Client: How does a nanobody grip a surface that is mostly polar helix and loop, with only scattered hydrophobic side chains? The target is 4-alpha-glucanotransferase from Acetobacter, possibly just one domain of it.

Target sequence: MNVMWFMKTPSNQFMAPAAWPTTGVAMTTTHDLPTVAGWWLEMDNPAQHARNKEQAPTAARQNERNTLWSMLTAATSKEDPLPMPPVSPAGATTVVDTSIQAVASTPCPLVLVPMEDFLGMTEQPNVPGDQKEHPNWRNRYPIMVKEIVQNKDIARRIAIIEKARNVK

Starting nanobody: QVQLVETGGGLVQPGGSLKLSCAASGSSVSDYNVGWYRQAPGKQRELVATMLSDGRTFSEDSVKGRFTISRDNAKNTVYLQMNSLKPEDTAVYYCNAAQGGIGSEDYWGQGTQVTVSS

A model of the two together, with the target as the first chain:
């Protein structure tokens, strides 16, 4: 399993998608790890438990966001200054979309994007090994099957994968 | 491990200029995403400007056009050229070097005070 959060160069930078392994499965996240949107908004930080999604991240998370932003924007390198990494909850949608594009662009033969990233969720519906405090089998996704087929965010993200995997 | 030391802070009048330096040792700055943060009294530390390891930059809208980040790999030093300084730029300025991934380490200098006052 090749999970975006762990794909690092020897200099500890996020690995460019083209440099990922030619074997295995490329994934944005797993059920045991933060969603892309949740991580971007620092929803995974326990010190920020009652965190308002509109709050700016801590400086430590901003550094991590800058390093991910570096990898996500590498294909659009320009001499002009880059735009700032998105700071708003609405901007996290762009980060989700570009993260999906990045893993879809890898040479991995399989790409698996978890439904929680397809939906842009900020929290994992399941917490492994924590059934006592979080009865994971009772969590449901916030969308009905009919809405999945008609969901514009899902449709856009499917198109992103399709285009990236069909690039000649 | 990289160690970072900021210099160049001080007292300056509004409209003035300062150039901050961040000397690095232990590792090359070109292996990191480097940047400047600032913290005013009673506020959270905020990003000012970043230079990615590949040389691309971005900066906070409030300083865009006034502040320029640069890097000299031969001297292993990061700079922040600050022009047209305003009282609201008063803060402790911190140099930072960061790597990617969950749980990656980032490194900070001790900070240098910049005060913009008449």
């Amino acid at each position: 399993m090749n999970v975006m959060w762990f794909m690092k160069t020897p200099s500890n930078q996020f690995m460019a998608p083209a440099a990922w392994p030619t074997t295995g499965v490329a994934m944005t996240t797993t059920h045991d790890l933060p969603t892309v949107a949740g991580w971007w908004l620092e929803m995974d930080n326990p010190a920020q438990h009652a965190r308002n999604k509109e709050q700016a991240p801590t400086a430590a998370r901003q550094n991590e966001r800058n390093t991910l932003w570096s990898m996500l924007t590498a294909a659009t390198s320009k001499e002009d200054p880059l735009p700032m990494p998105p700071v708003s909850p609405a901007g996290a949608t762009t980060v989700v979309d570009t993260s999906i594009q990045a893993v879809a662009s890898t040479p991995c033969p399989l790409v698996l994007v978890p439904m929680e990233d397809f939906l842009g969720m900020t929290e994992q519906p399941n917490v492994p090994g924590d059934q006592k405090e979080h009865p994971n089998w009772r969590n449901r996704y916030p969308i009905m099957v009919k809405e999945i087929v008609q969901n514009k965010d899902i449709a856009r993200r499917i198109a992103i994968i399709e285009k990236a995997r069909n690039v000649k | 491990q990289v160690q970072l030391v900021e210099t160049g802070g001080g007292l300056v009048q509004p409209g003035g200029s300062l150039k901050l330096s961040c000397a690095a040792s232990g590792s090359s700055v070109s292996d990191y995403n480097v940047g400047w943060y600032r913290q005013a009294p009673g506020k959270q530390r905020e990003l000012v400007a970043t230079m990615l390891s590949d040389g691309r930059t971005f900066s906070e809208d409030s300083v865009k056009g006034r502040f320029t980040i640069s890097r000299d790999n031969a001297k292993n030093t990061v700079y922040l050229q600050m022009n047209s300084l305003k009282p609201e730029d008063t803060a402790v300025y911190y140099c930072n070097a960061a790597q990617g991934g969950i749980g990656s380490e980032d490194y900070w200098g001790q900070g240098t005070q910049v005060t913009v006052s008449s």

Consultant: Polar groups give up water on binding, so they need well-placed hydrogen-bond partners, while hydrophobic ones need a close fit. All structures and outcomes here are computed predictions, with no laboratory measurement behind them. Numbering is sequential along each chain, not by an antibody scheme.

Client: With the starting design as the baseline, what does L52N+R56G+I102P do in CDR2 and CDR3?

Consultant: Computed binding goes down sharply, and no reliable pose remains. In the baseline, Leu52 rests on target Ser70, Arg56 hydrogen-bonds to target Thr73 and the Ser70 backbone, and Ile102 lies against target Trp5 and Trp39. All three side chains change together, so none can be singled out.

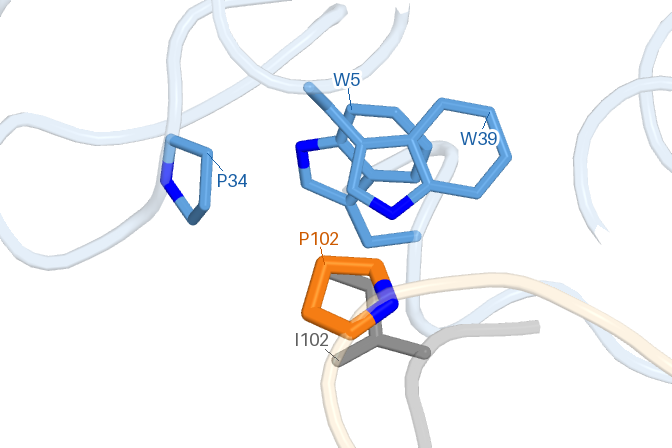
I102P is shown with target Trp5, Pro34 and Trp39, with the old side chain gray, the new one orange and the target blue. Dashes in these pictures mark polar contacts in a single prediction; only those that persist from model to model count as bonds in the text.

Client: What about N33D+S104N+D106L, in CDR1 and CDR3?

Consultant: The modelled interaction gets much weaker, with no dependable placement. The original residues hydrogen-bond to target Gln13, Lys8 and Asn63, respectively. Leucine's side chain cannot form such a bond, but the other mutations may contribute too.

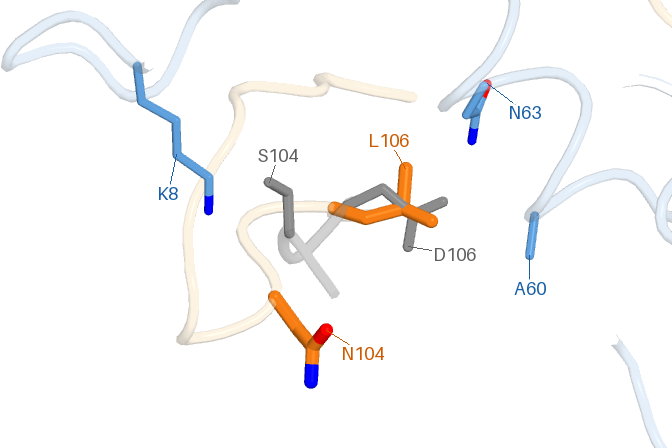
S104N and D106L are laid onto the baseline pose near target Lys8, Ala60 and Asn63.

Client: And Q99L alone, in CDR3?

Consultant: Computed binding goes down. Gln99 hydrogen-bonds to target Asn12 and the Ser11 backbone, whereas leucine only grazes that loop. Binder Asn33 gains a bond to target Thr67, apparently too little to make up for the missing amide.

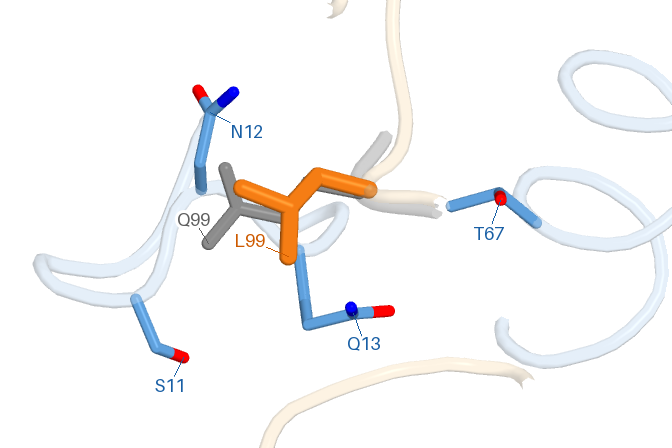
Q99L is shown with target Ser11, Asn12, Gln13 and Thr67.

Client: How does T50L fare in CDR2?

Consultant: The modelled interaction gets far weaker, and the pose becomes uncertain. Thr50 hydrogen-bonds to Asn66 on the target helix. Leucine removes the hydroxyl and adds bulk, either of which could be the trouble.

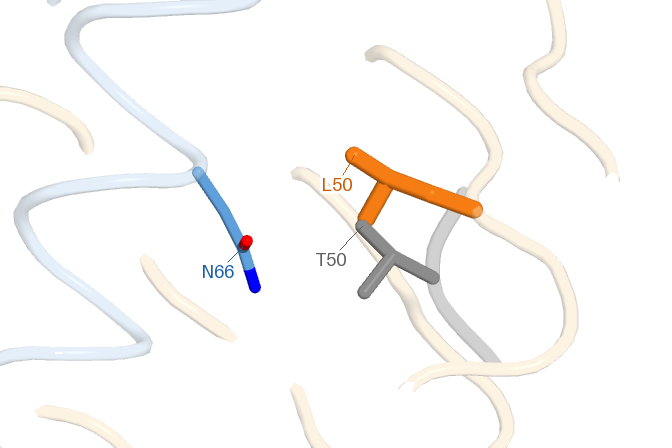
T50L is shown with target Asn66.

Client: What happens with R56I+G103H+S104W, across CDR2 and CDR3?

Consultant: Computed binding falls steeply, leaving no trustworthy pose. Isoleucine cannot make Arg56's side-chain hydrogen bonds to the target helix. Large rings also replace Gly103, which skims target Glu64, and Ser104, the partner of target Lys8. Lost bonds and crowding are both plausible causes.

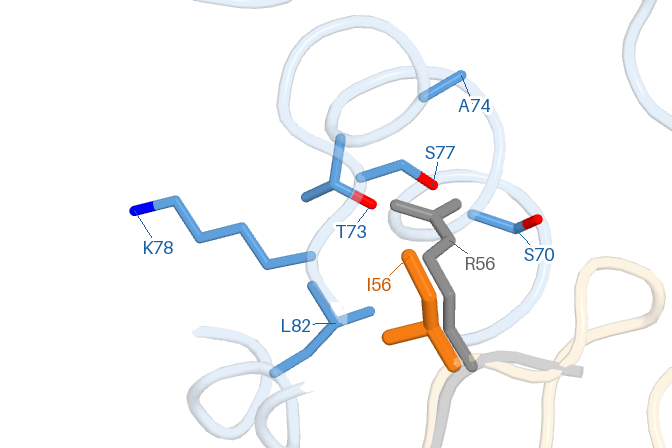
R56I is laid onto the baseline pose near target Ser70, Thr73 and Leu82.

Client: And F58I+A98P+G101T, in the same two loops?

Consultant: The modelled interaction gets much weaker, with no settled placement. Phe58 covers target Asn66, Trp69, Leu82, Met84 and Pro85, a broad patch for isoleucine to fill. Ala98 sits against target Asn63 and Gly101 makes only glancing contacts, so replacing them might also constrain CDR3. The effects cannot be separated.

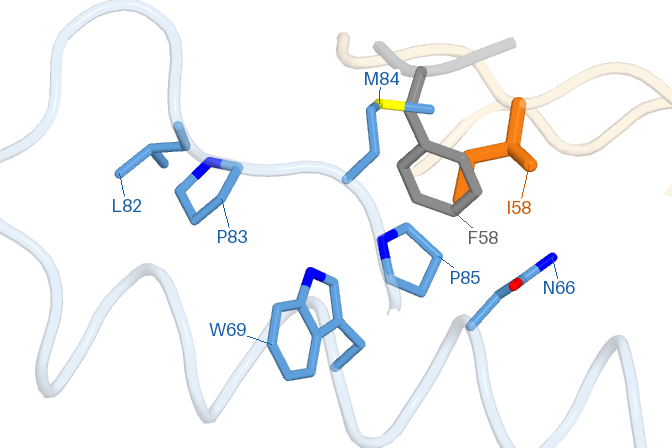
F58I is shown with target Asn66, Trp69, Leu82, Met84 and Pro85.

Client: What does G100H do in CDR3?

Consultant: Computed binding goes down a long way, and the nanobody has no clear pose. Gly100 forms a backbone-to-backbone hydrogen bond with target Asn12. That close approach may need glycine's small size or flexibility.

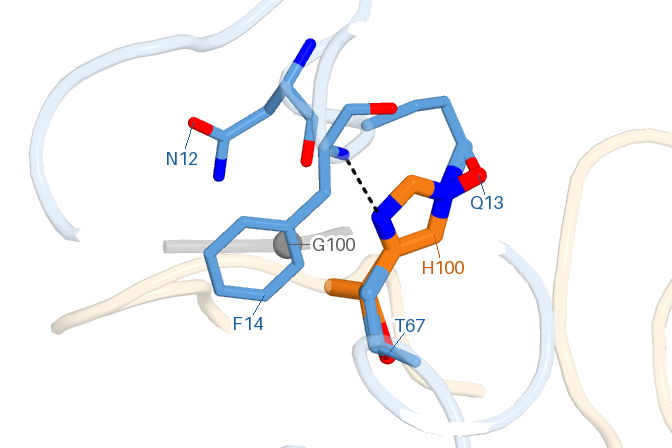
G100H is shown with target Asn12, Gln13, Phe14 and Thr67.

Client: How about S59I, at the end of CDR2?

Consultant: The modelled interaction gets far weaker, without a reliable pose. Ser59 only brushes target Met84, so its contacts do not explain the drop.

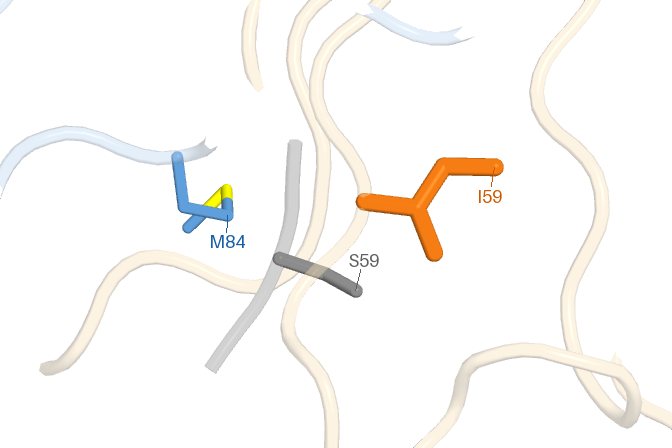
S59I is shown with target Met84.

Client: What comes of S53T+D54N+I102P, in CDR2 and CDR3?

Consultant: Computed binding goes up greatly, and this becomes the baseline. Thr53 hydrogen-bonds to target Gln13, which Ser53 hardly reaches. Asn54 removes a negative charge and lightly touches target Gln13 and Ser70, where Asp54 has no steady contact. Pro102 gives up isoleucine's contacts with the target tryptophans.

The pose also shifts: binder Asn33 now bonds to target Asn63, binder Tyr37 lets go of it, and framework Gln44 bonds to the target Ala56 backbone. No single mutation can take the credit. Since I102P is tolerated here, L52N and R56G become likelier culprits in the first trial.

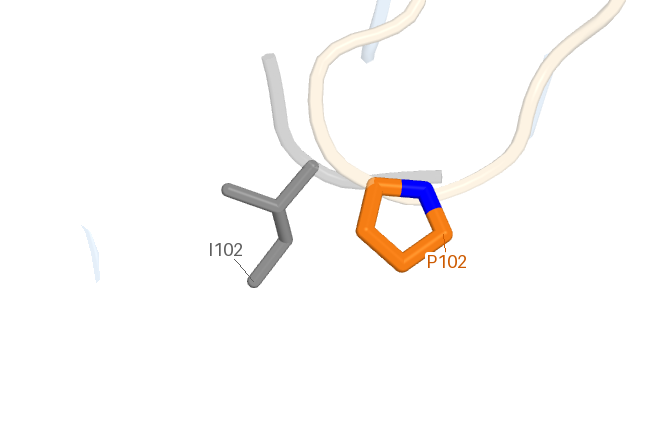
I102P is shown with the old binder laid onto the new pose, and no target residue is close enough to draw.

Client: From that baseline, what does L52D do in CDR2?

Consultant: The modelled interaction gets much weaker, and the pose is no longer dependable. Leu52 now rests against target Asn66. Aspartate offers less nonpolar surface and may bury a charge without a partner.

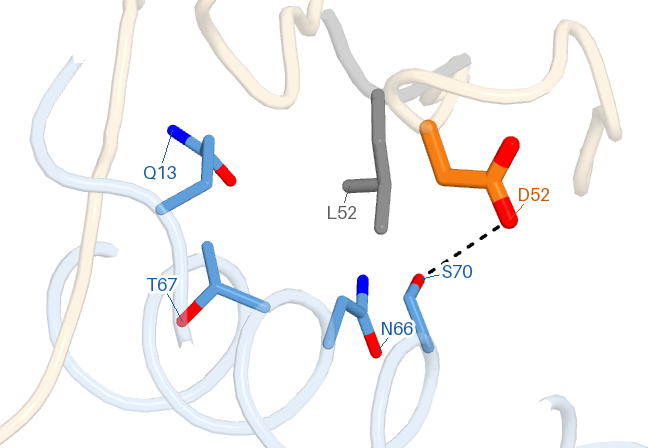
L52D is shown with target Gln13, Asn66, Thr67 and Ser70.

Client: And T53H+T57R+G101N, in CDR2 and CDR3?

Consultant: Computed binding drops heavily, with no convincing placement. Thr53 bonds to target Gln13, while Thr57 bonds to target Asp80 and pairs backbones with target Leu82. Gly101 only skims the surface. Each replacement is larger and could disturb the fit, but this trial cannot show which does.

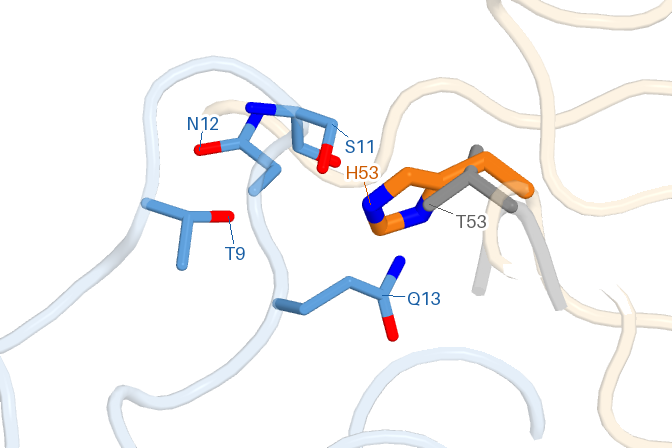
T53H is laid onto the baseline pose near target Ser11, Asn12 and Gln13.

Client: What about F58V alone, in CDR2?

Consultant: The modelled interaction gets weaker. Valine still touches target Asn66, Leu82 and Pro85, but loses the ring's contacts with target Trp69, Ser70 and Met84. Binder Arg56 also loses its bond to target Thr73. Binder Asn54 and Thr57 gain hydrogen bonds, yet these apparently cannot replace broad aromatic packing.

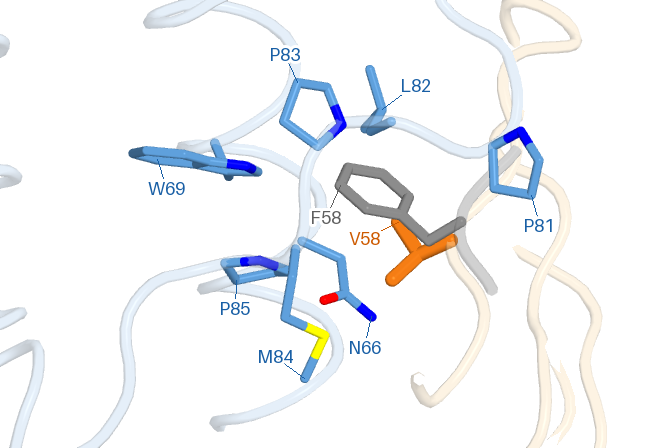
F58V is shown with target Asn66, Trp69, Leu82, Met84 and Pro85.

Client: How does S59R fare in CDR2?

Consultant: Computed binding goes up, so it joins the baseline. In the shifted pose, Ser59 already touches target Pro81 and pairs backbones with target Leu82. Arginine keeps both contacts and adds a salt bridge to target Glu79, packing against target Pro83 and a backbone bond to target Met84. Its long chain and charged tip seem well suited to this acidic, proline-rich loop.

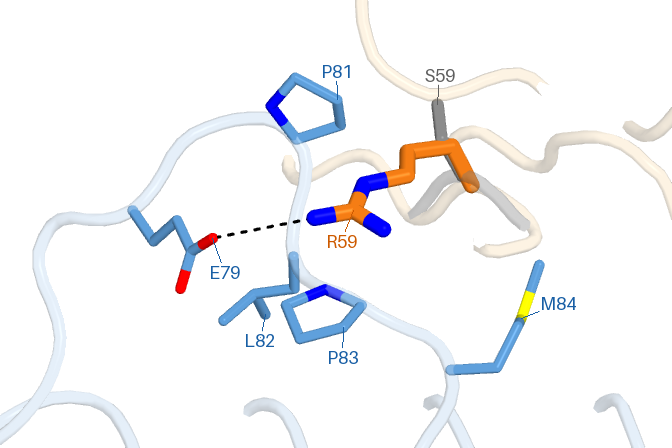
S59R is shown with target Glu79, Pro81, Leu82, Pro83 and Met84.

Client: What happens with N33T+T57P+G101L, one mutation in each CDR?

Consultant: The modelled interaction gets far weaker, leaving the pose unresolved. Asn33 bridges target Gln13 and Asn63, which the shorter threonine may not manage. Proline lacks Thr57's hydroxyl and backbone NH, threatening the bonds to target Asp80 and Leu82. Leucine adds bulk where Gly101 just grazes target Lys8 and Glu64. Any of these could matter.

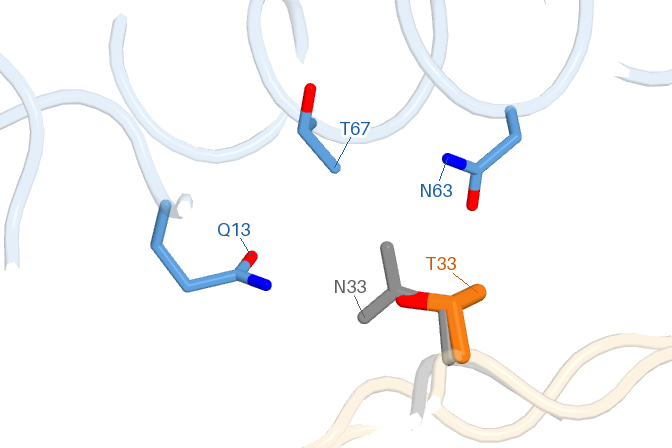
N33T is laid onto the baseline pose near target Gln13, Asn63 and Thr67.

Client: And L52Q, in CDR2?

Consultant: Computed binding goes down markedly. Glutamine lies against target Ser70 instead of Asn66, and the pose shifts. Target Asn63 trades binder Asn33 for Tyr37 and Asn96, its partners in the starting design, and binder Leu47 leaves target Met84. Together with L52D, this suggests that a nonpolar side chain here helps seat the nanobody.

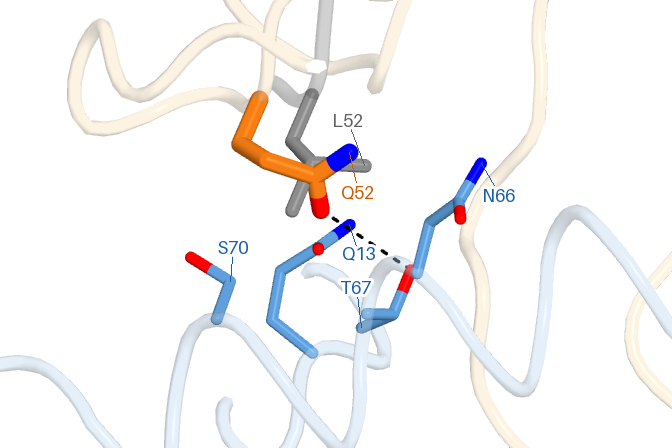
L52Q is shown with target Gln13, Asn66, Thr67 and Ser70.

Client: What does R59L do in CDR2?

Consultant: The modelled interaction gets much weaker. Leucine keeps contact with target Pro81, but the salt bridge, the Pro83 packing and both backbone bonds go. Binder Leu52 also comes off target Asn66. Isoleucine fares badly here too, although in the starting design, so branched hydrophobic side chains seem a poor match.

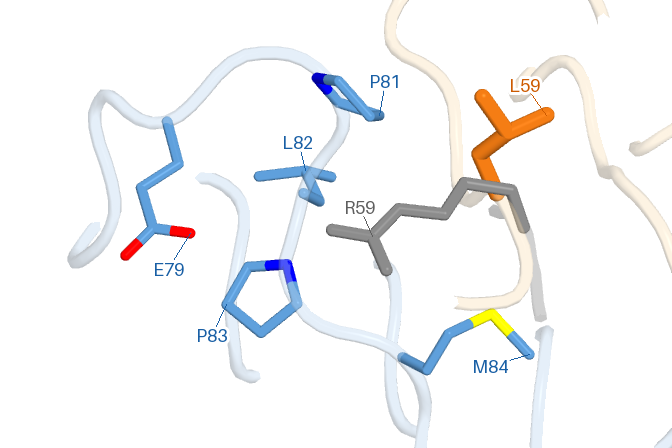
R59L is shown with target Glu79, Pro81, Leu82, Pro83 and Met84.

Client: How about L52Y+N54L+D106N, in CDR2 and CDR3?

Consultant: Computed binding goes down steeply, and no pose is convincing. Tyrosine may be too large for Leu52's place against target Asn66. Asn54 and Asp106 touch the target only lightly, but their mutations cannot be ruled out.

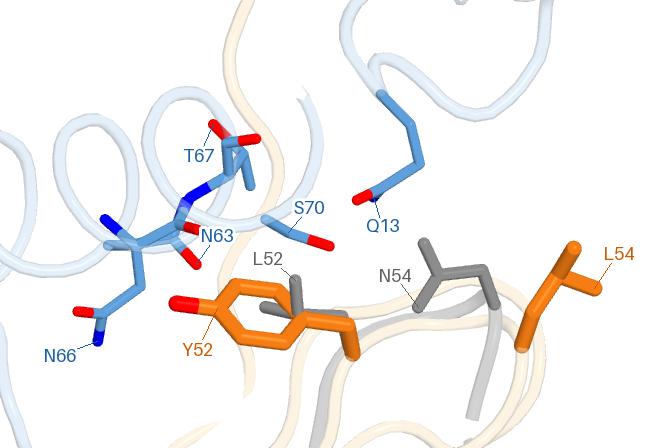
L52Y and N54L are laid onto the baseline pose near target Gln13, Asn63, Asn66, Thr67 and Ser70.

Client: Which design comes out best overall?

Consultant: The one carrying S53T+D54N+I102P+S59R. Its modelled interaction is far stronger than the starting design's, and its interface is predicted with confidence.

Final sequence: QVQLVETGGGLVQPGGSLKLSCAASGSSVSDYNVGWYRQAPGKQRELVATMLTNGRTFREDSVKGRFTISRDNAKNTVYLQMNSLKPEDTAVYYCNAAQGGPGSEDYWGQGTQVTVSS

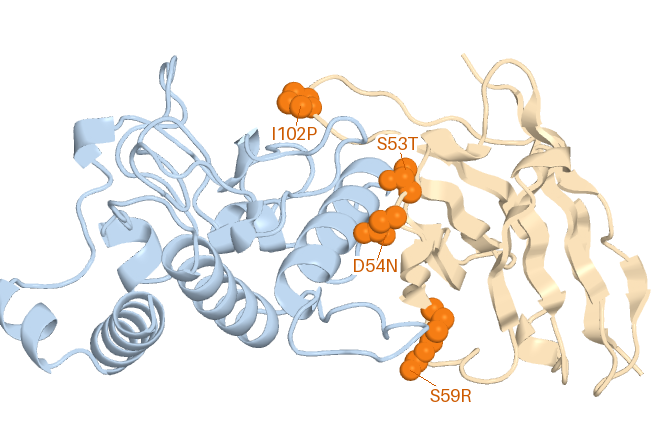
The whole final complex has the target in pale blue, the binder in pale orange and the side chains that differ from the start as orange spheres.

Client: So what does this target want from a binder?

Consultant: The predictions favor a CDR2 that spans the target's helix and the loop after it. That means aromatic Phe58 over target Trp69, Leu82, Met84 and Pro85, positively charged Arg59 at target Glu79, and nonpolar Leu52 against target Asn66. In the best design, binder Thr57 and Arg59 pair backbones with the loop, while Arg56 hydrogen-bonds to the helix.

Around target Ser11, Asn12, Gln13 and Asn63, the predictions favor polar partners, namely Asn33, Thr53 and Gln99, with glycine at binder position 100, though Asn33 and Thr53 are never tested alone. They disfavor polar replacements at binder position 52, a small side chain at 58 and branched hydrophobic ones at 59. In the starting pose, they also disfavor leucine at 50 or 99 and histidine at 100.